User: What surface of the target does this minibinder cover? The target is a sugar fermentation stimulation protein homolog from Bacillota.

Target sequence: MDKILLPKNTTTASFIKRINRFVATININDQVFRAHVPSSGRMKELLLPGAQVLIAPSPPGGRTDFKLLMVKHHSAWISIDSLLPNRLVKKALQNNSIPELNGYKRVFSEQKYGNSRFDFLLQSDNKADCYLEVKSVTLVESGVARFPDAPSERGSKHLNELVDAVAEGFRGVVMFIVQRSDAVIFSPHERQDEKFTKALGRAVNKGVEVYARQCTVSPAGVILGVNLPVVIEESE

Starting binder: MSRRERARRRLSPGEVDLGARLLPFLQRQLDRARETKRRGERIDPRFKRRVTLILRMIDEEVDFTPDQEAEFRALVAALREAFR

Predicted starting complex, target first:
Amino acid sequence: MDKILLPKNTTTASFIKRINRFVATININDQVFRAHVPSSGRMKELLLPGAQVLIAPSPPGGRTDFKLLMVKHHSAWISIDSLLPNRLVKKALQNNSIPELNGYKRVFSEQKYGNSRFDFLLQSDNKADCYLEVKSVTLVESGVARFPDAPSERGSKHLNELVDAVAEGFRGVVMFIVQRSDAVIFSPHERQDEKFTKALGRAVNKGVEVYARQCTVSPAGVILGVNLPVVIEESE
Amino acid sequence: MSRRERARRRLSPGEVDLGARLLPFLQRQLDRARETKRRGERIDPRFKRRVTLILRMIDEEVDFTPDQEAEFRALVAALREAFR
């Protein structure tokens, strides 16, 4: 079982507002504290005034009192750390629990290709080297997990360079990790970032593999779960 | 080997749980289509195309239990009828 446990010293708080991309204010017993937000994503549907959040104390000497770990949305916990999916995928690769990527003996993190730094390079003695990019997903609308939650040029550039890698004989893979348990499918968010949606469709047509996995999320931790169908609508 | 032959194999709890959530999701799409027609309105062609693609991807990629498969097939037929 591929899982990331949360710190033992977690507690709940009430979200107040996001001061900037990486800092929010929270309320604990009528006192206001600052919390680190470990994601650049906007998460406007989640980080609402009064939302219940799960926090842990920041390391000593930091600029914030706490780190935000999760937010509760309706009855579901949602993990918001954008780097947690990388840790989950690394464990899964080591455990051969991603059937599409089984058999790679050597896993290297943060590997350059062109002007991109991909999350992983996978190597084996008898398979093409594989560049693997992992994307954190926290947005779900009516059962549909969506990425991105804001426009970004970097996502499209990564996809274009994965296409270049495939053209040179590498395997190129994008894996979306949905850090909540209430999705039934994954689809790119065309309305939010049309350029990314088109780049993803082109990448698939050029041989880039695209997968999505959903997580089981609770205050105890995050567990890598089942594949979700990936639905990419083609523009006509 | 057909997708139905693969679906007869034993499913993990996570695979069964996904099937159980997909069917209510599809029912909601059907309810939306039927409500649009009840109001005398035309179904948005983009919605129709999106749902059609979703049905194809589910059929190709998701393993169902036999009971879930029967419900899925009924929903596919009902959605096709609603889209006429």

Model: It covers a largely hydrophobic patch of strands and loops. Binder helix 2 lies against target Val144, Val184, Val226 and Leu228, while helix 3 meets Ile185, Val231 and the charged Glu190 and Glu233. All structures and binding effects discussed here are computed, not measured.

User: Does the R21M/I54L variant retain, exceed or fall short of the starting design's binding?

Model: It is predicted to fall far short. Binder Arg21 originally grazes target Ala183 and Val184, and Ile54 rests on Ile185 and Val231. The variant has no reliable modelled placement, so contacts cannot explain the loss.

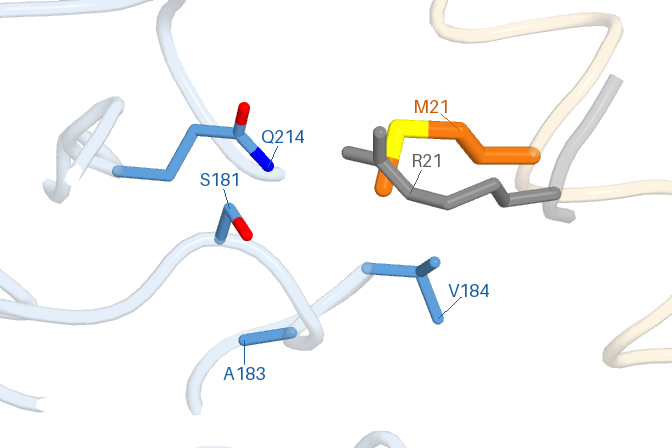
R21M is shown near target Ser181, Ala183, Val184 and Gln214, with the old side chain gray, the new orange and target residues blue. In every panel, a dashed line is a polar contact in that particular model; the text follows the consensus of the predictions, so the two can differ.

User: True or false: L18F/R21Q binds less well than the start.

Model: True, predicted binding is far weaker. Binder Leu18 normally nestles among target Val184, Val226 and Leu228. Phenylalanine may crowd that spot, but the binder also loses Arg21's charge, and no dependable pose emerges.

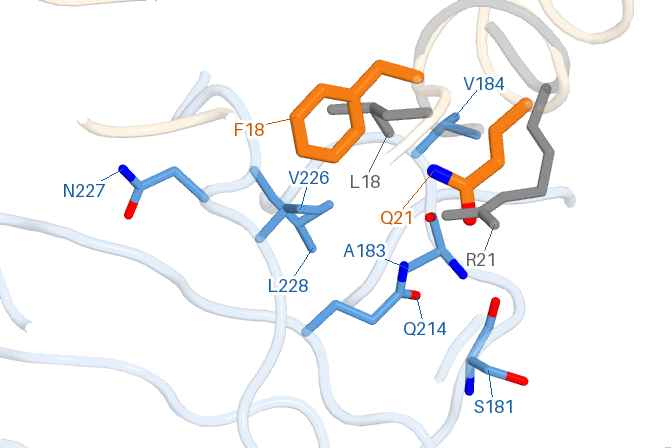
L18F/R21Q is overlaid on the earlier pose near target Ala183, Val184, Val226 and Leu228.

User: Is L18A/T65S worth pursuing for binding?

Model: No, it is expected to bind far worse, and its placement is uncertain. Binder loop residue Thr65 has no lasting target contact, so removing most of Leu18's hydrophobic side chain is the likelier cause.

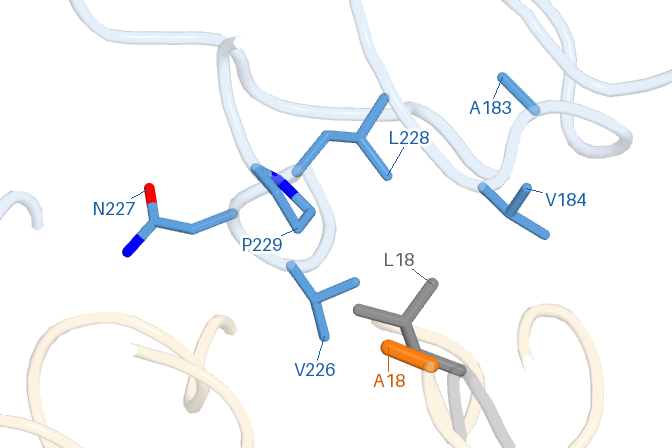
L18A is overlaid on the earlier pose near target Val184, Val226 and Leu228.

User: How does E61Q/F83L compare with the start?

Model: Its predicted binding is better, making it the current lead. On binder helix 3, Glu61 only brushes target Pro229 and Val230, whereas Gln61 packs against Pro229 and hydrogen-bonds to Val230's backbone. An amide can donate a hydrogen bond that a carboxylate cannot. That may explain the gain, although F83L, off the interface, could contribute.

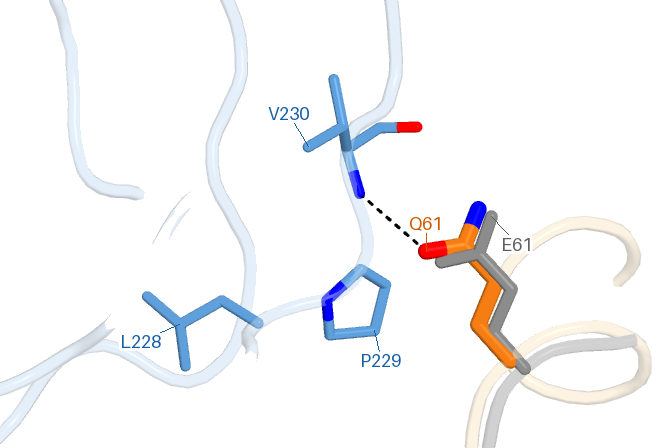
E61Q is shown beside target Leu228, Pro229 and Val230.

User: True or false: adding P13A/L18V weakens the current lead.

Model: True, modelled binding drops sharply. Binder Val18 touches target Val226 instead of Val184 and Leu228, perhaps for lack of reach. Ala13 loses proline's faint contact with target Met1, and neighbouring Gly14 loses its backbone hydrogen bond to target Thr216. A new bond from binder Arg21 to target Ala183 does not compensate.

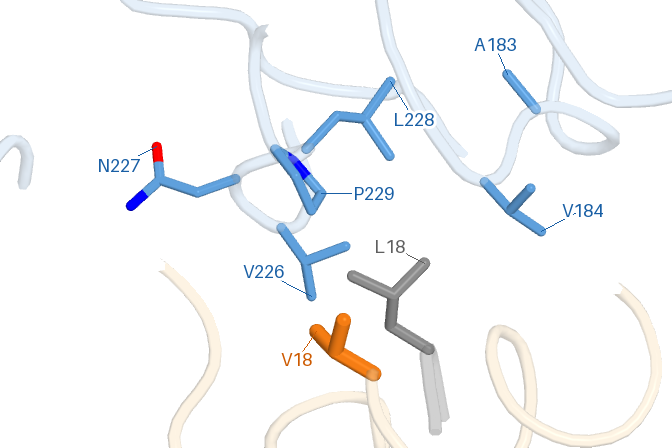
L18V is shown among target Val184, Val226 and Leu228.

User: Is M57T/R73Q worth pursuing?

Model: Yes, it is predicted to bind better, and both swaps join the current lead. Binder Thr57 keeps methionine's contact with target Val231 and adds Pro229, while position 73 stays off the interface. Binder Arg21 now hydrogen-bonds to target Ala183's backbone and leans on Val184, though Arg50 loses its salt bridge to target Glu233 and Gln61 its packing against Pro229. The smaller threonine may let the helices settle differently.

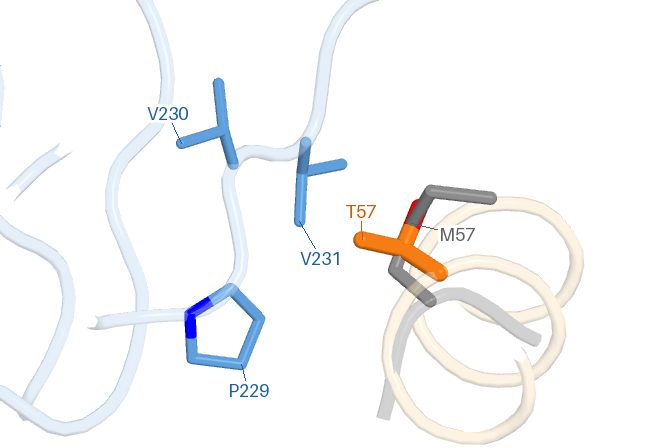
M57T is shown beside target Pro229, Val230 and Val231.

User: Does F25L/R49L match, beat or trail the current lead?

Model: It trails in predicted binding. Binder Phe25 spans target Val144, Val184 and Ile185, whereas leucine meets Gly143 and Val184. Binder Arg49's salt bridge to target Glu233 also disappears, so either swap could be responsible.

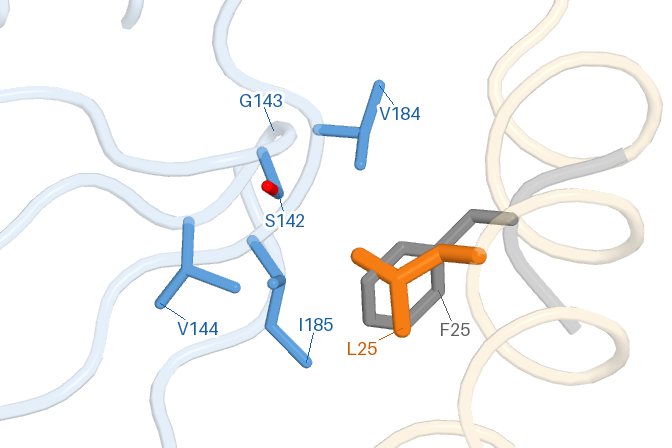
F25L is shown near target Gly143, Val144, Val184 and Ile185.

User: True or false: E15R/F25S binds less well than the current lead.

Model: True, it is expected to bind far less well. Binder Ser25 merely skims target Ser142 and Val184, and position 15 makes no steady contact either way. Losing the ring that covers this hydrophobic patch is the probable cause.

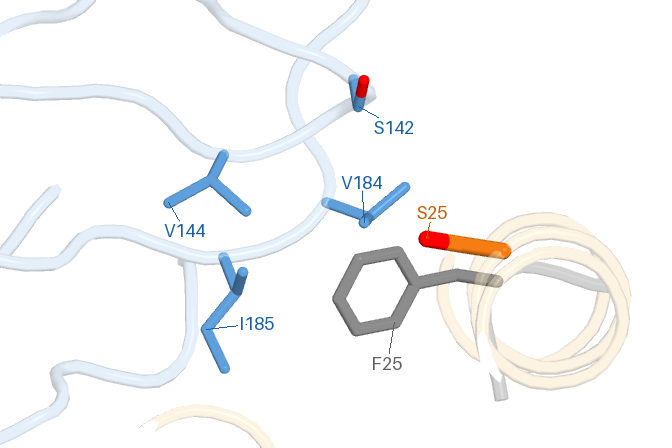
F25S is shown near target Ser142, Val144, Val184 and Ile185.

User: Is L22V/R49L worth taking forward?

Model: No, computed binding is worse. Binder Val22 still touches target Val184, as leucine does, but Arg21 no longer packs there. R49L again removes the salt bridge to target Glu233, leaving the cause ambiguous.

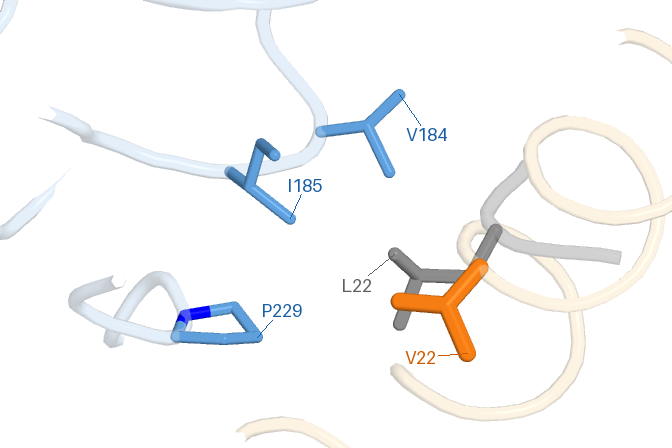
L22V is shown near target Val184, Ile185 and Pro229.

User: Where does E15D/R21L stand against the current lead?

Model: It falls short in predicted binding. Binder Leu21 keeps the contact with target Val184, but its side chain cannot hydrogen-bond to Ala183. Binder Asp15 grazes target Met1, and the pose shifts, suggesting that arginine helps position helix 2.

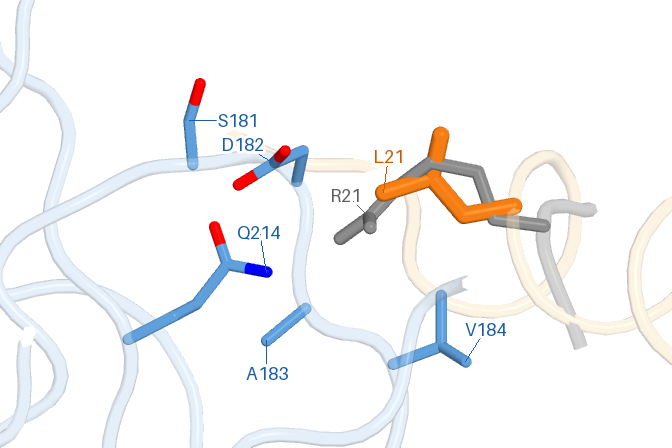
R21L is shown near target Asp182, Ala183 and Val184.

User: True or false: L22F/F25L weakens binding.

Model: True, the predicted loss is large. Binder Phe22 adds target Pro229 to its Val184 contact, while Leu25 gives up Val144. The binder shifts, separating its Leu18, Leu53 and Gln61 from their usual interactions with target Val184, Val231 and Val230, respectively. Relocating the ring seems to disturb both helices.

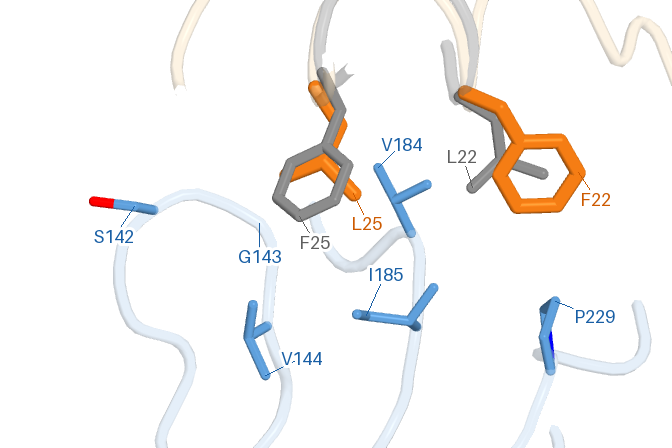
L22F/F25L is shown near target Val144, Val184, Ile185 and Pro229.

User: Is R21E/Q61K worth pursuing?

Model: No, it is predicted to bind far worse, with no trustworthy pose. Binder Arg21 and Gln61 hydrogen-bond to the target backbone at Ala183 and Val230. Reversing one charge and introducing another may disrupt both attachments.

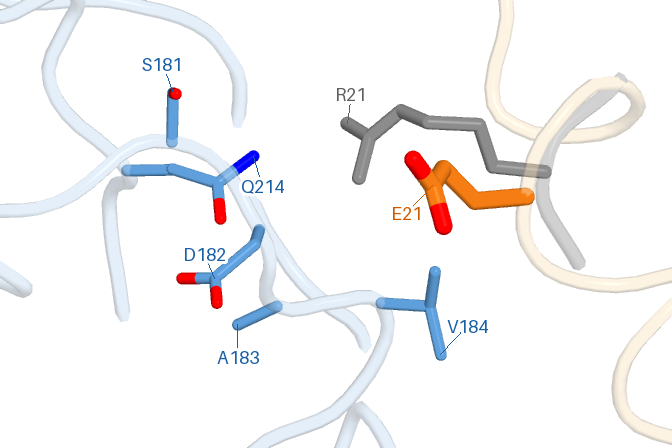
R21E is overlaid on the earlier pose near target Asp182, Ala183 and Val184.

User: Does R21Q/L22F retain, exceed or fall short of the current lead's binding?

Model: It falls far short in the predictions. Both binder positions normally rest on target Val184. Glutamine may be too short for arginine's hydrogen bond and phenylalanine too bulky, but the placement is too uncertain to tell.

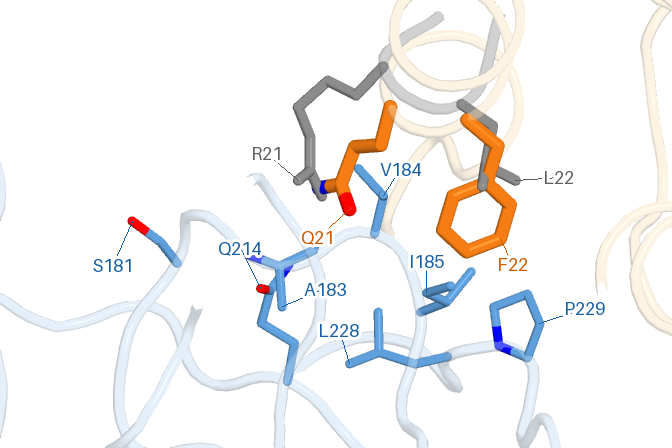
R21Q/L22F is overlaid on the earlier pose near target Ala183, Val184 and Pro229.

User: True or false: R28L/T57W binds less well than the current lead.

Model: True, modelled binding is much weaker. Binder Trp57 keeps threonine's partners, target Pro229 and Val231, and Leu28 sits more firmly than arginine on target Ser142, which also gains hydrogen bonds. However, binder Leu18 and Arg21 stop packing against target Val184, and Gln61 loses its bond to Val230. Tryptophan's bulk may lever the binder away from these central contacts.

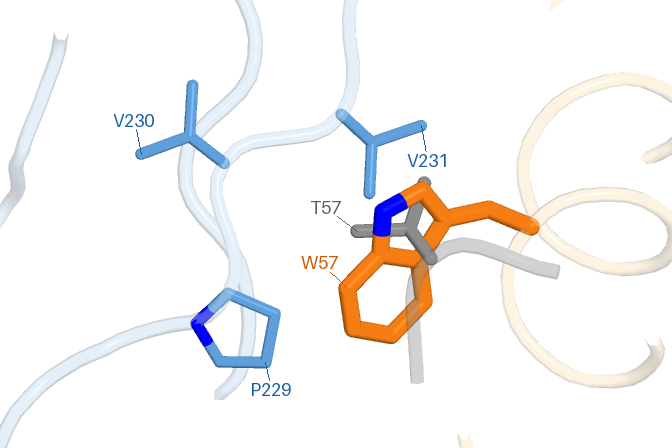
T57W is shown beside target Pro229, Val230 and Val231.

User: Is L18M/L53K worth taking forward?

Model: No, expected binding is far worse. Binder Met18 only brushes target Val184, Leu228 and Pro229, where leucine packs. Binder Lys53 keeps target Val231 but loses Glu233, despite their opposite charges. Looser packing and a charge beside a hydrophobic surface could both hurt.

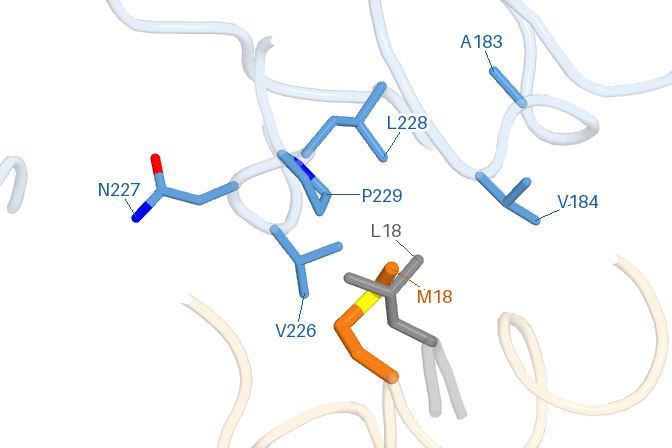
L18M is shown among target Val184, Val226, Leu228 and Pro229.

User: How does R50F/I54M compare with the current lead?

Model: It retains about the same predicted binding, so the lead stays. Binder Phe50 removes a positive charge near target Arg146 and contacts Val144, Ile185 and Val231, while Met54 keeps isoleucine's partners, Ile185 and Val231. These contacts look favorable and do not explain the lack of gain.

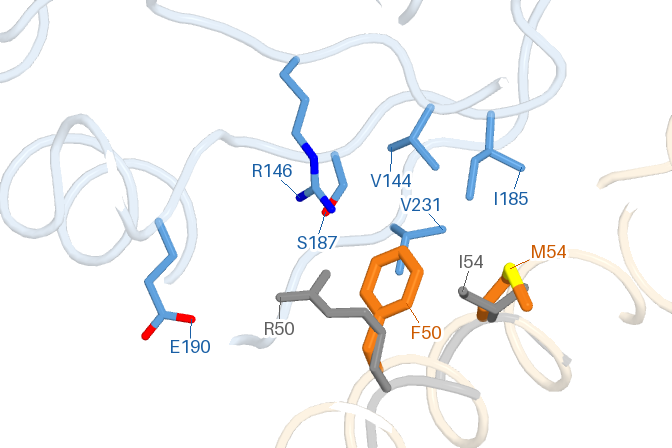
R50F/I54M is shown near target Val144, Arg146, Ile185 and Val231.

User: True or false: P24A/E60R weakens binding.

Model: False, it is predicted to bind better and becomes the current lead. Neither position steadily touches the target before or after, yet binder Leu18 gains target Val226 and Leu22 gains Pro229. Proline interrupts helical hydrogen bonding, so alanine may regularize helix 2, though its effect cannot be separated from that of E60R.

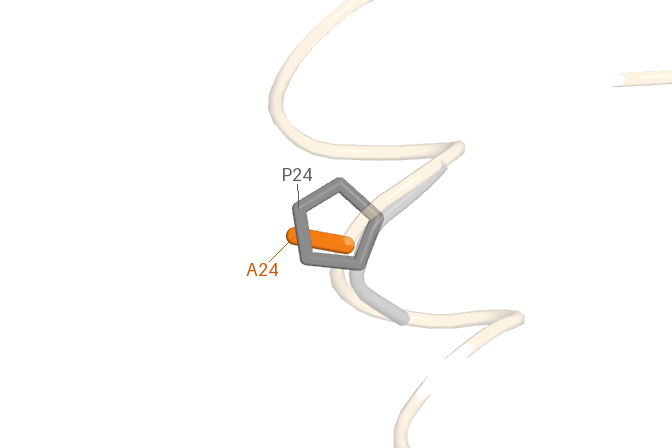
P24A is shown with no target residue close enough to draw.

User: Is L18I/F25Y worth pursuing?

Model: No, computed binding is worse. Binder Ile18 keeps target Val184 and Val226 but loses Leu228, while Tyr25 keeps phenylalanine's partners. Isoleucine's branching may fit poorly, or tyrosine's hydroxyl may be costly in hydrophobic surroundings.

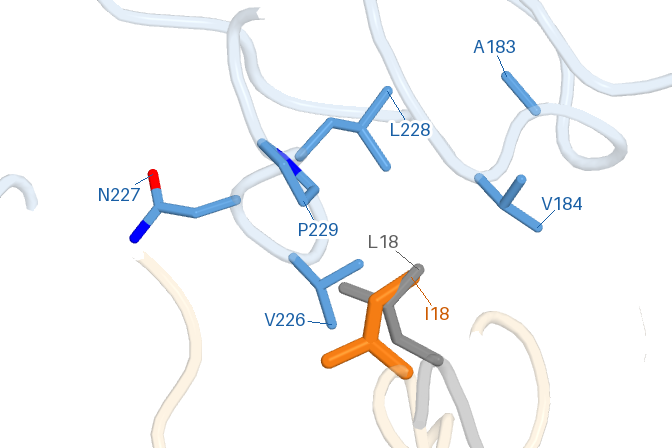
L18I is shown among target Val184, Val226 and Leu228.

User: Which design is best overall?

Model: The one carrying P24A/M57T/E60R/E61Q/R73Q/F83L. It has a confidently modelled interface and is predicted to bind far better than the start.

Final binder: MSRRERARRRLSPGEVDLGARLLAFLQRQLDRARETKRRGERIDPRFKRRVTLILRTIDRQVDFTPDQEAEFQALVAALREALR

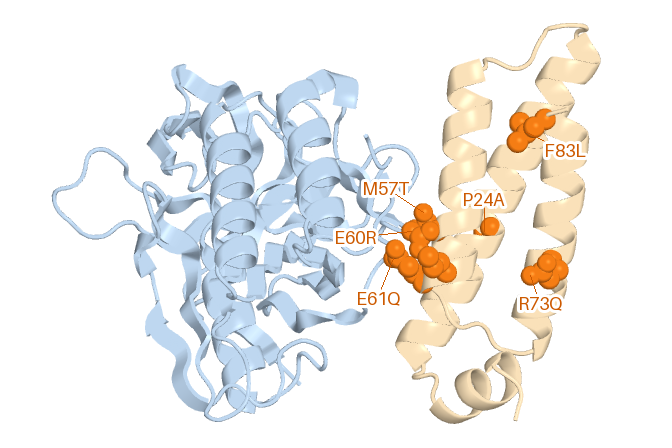
The final complex shows the target in pale blue and the binder in pale orange, with changed side chains as orange spheres.

User: What does this target want from a binder?

Model: The predictions favor closely fitted hydrophobic side chains flanked by hydrogen bonds to the target backbone. Because the swaps come in pairs, individual preferences remain inferences.

On binder helix 2, they favor leucines at 18 and 22 around target Val184, phenylalanine at 25 across Val144, Val184 and Ile185, and arginine at 21 reaching Ala183's backbone. Alanine appears preferable to proline at 24.

On binder helix 3, they favor hydrophobic residues at 53 and 54 against target Val231, compact threonine at 57, and glutamine at 61 bonding to Val230's backbone. Binder Val62, just beyond, rests on target Pro229. Positions 50 and 54 together tolerate phenylalanine and methionine.

The predictions argue against resizing or reshaping binder Leu18, Leu22 or Phe25, replacing Arg21, stripping the charge from Arg49, or putting tryptophan at 57. New contacts are unlikely to help if they cost the packing around target Val184 or the backbone hydrogen bonds.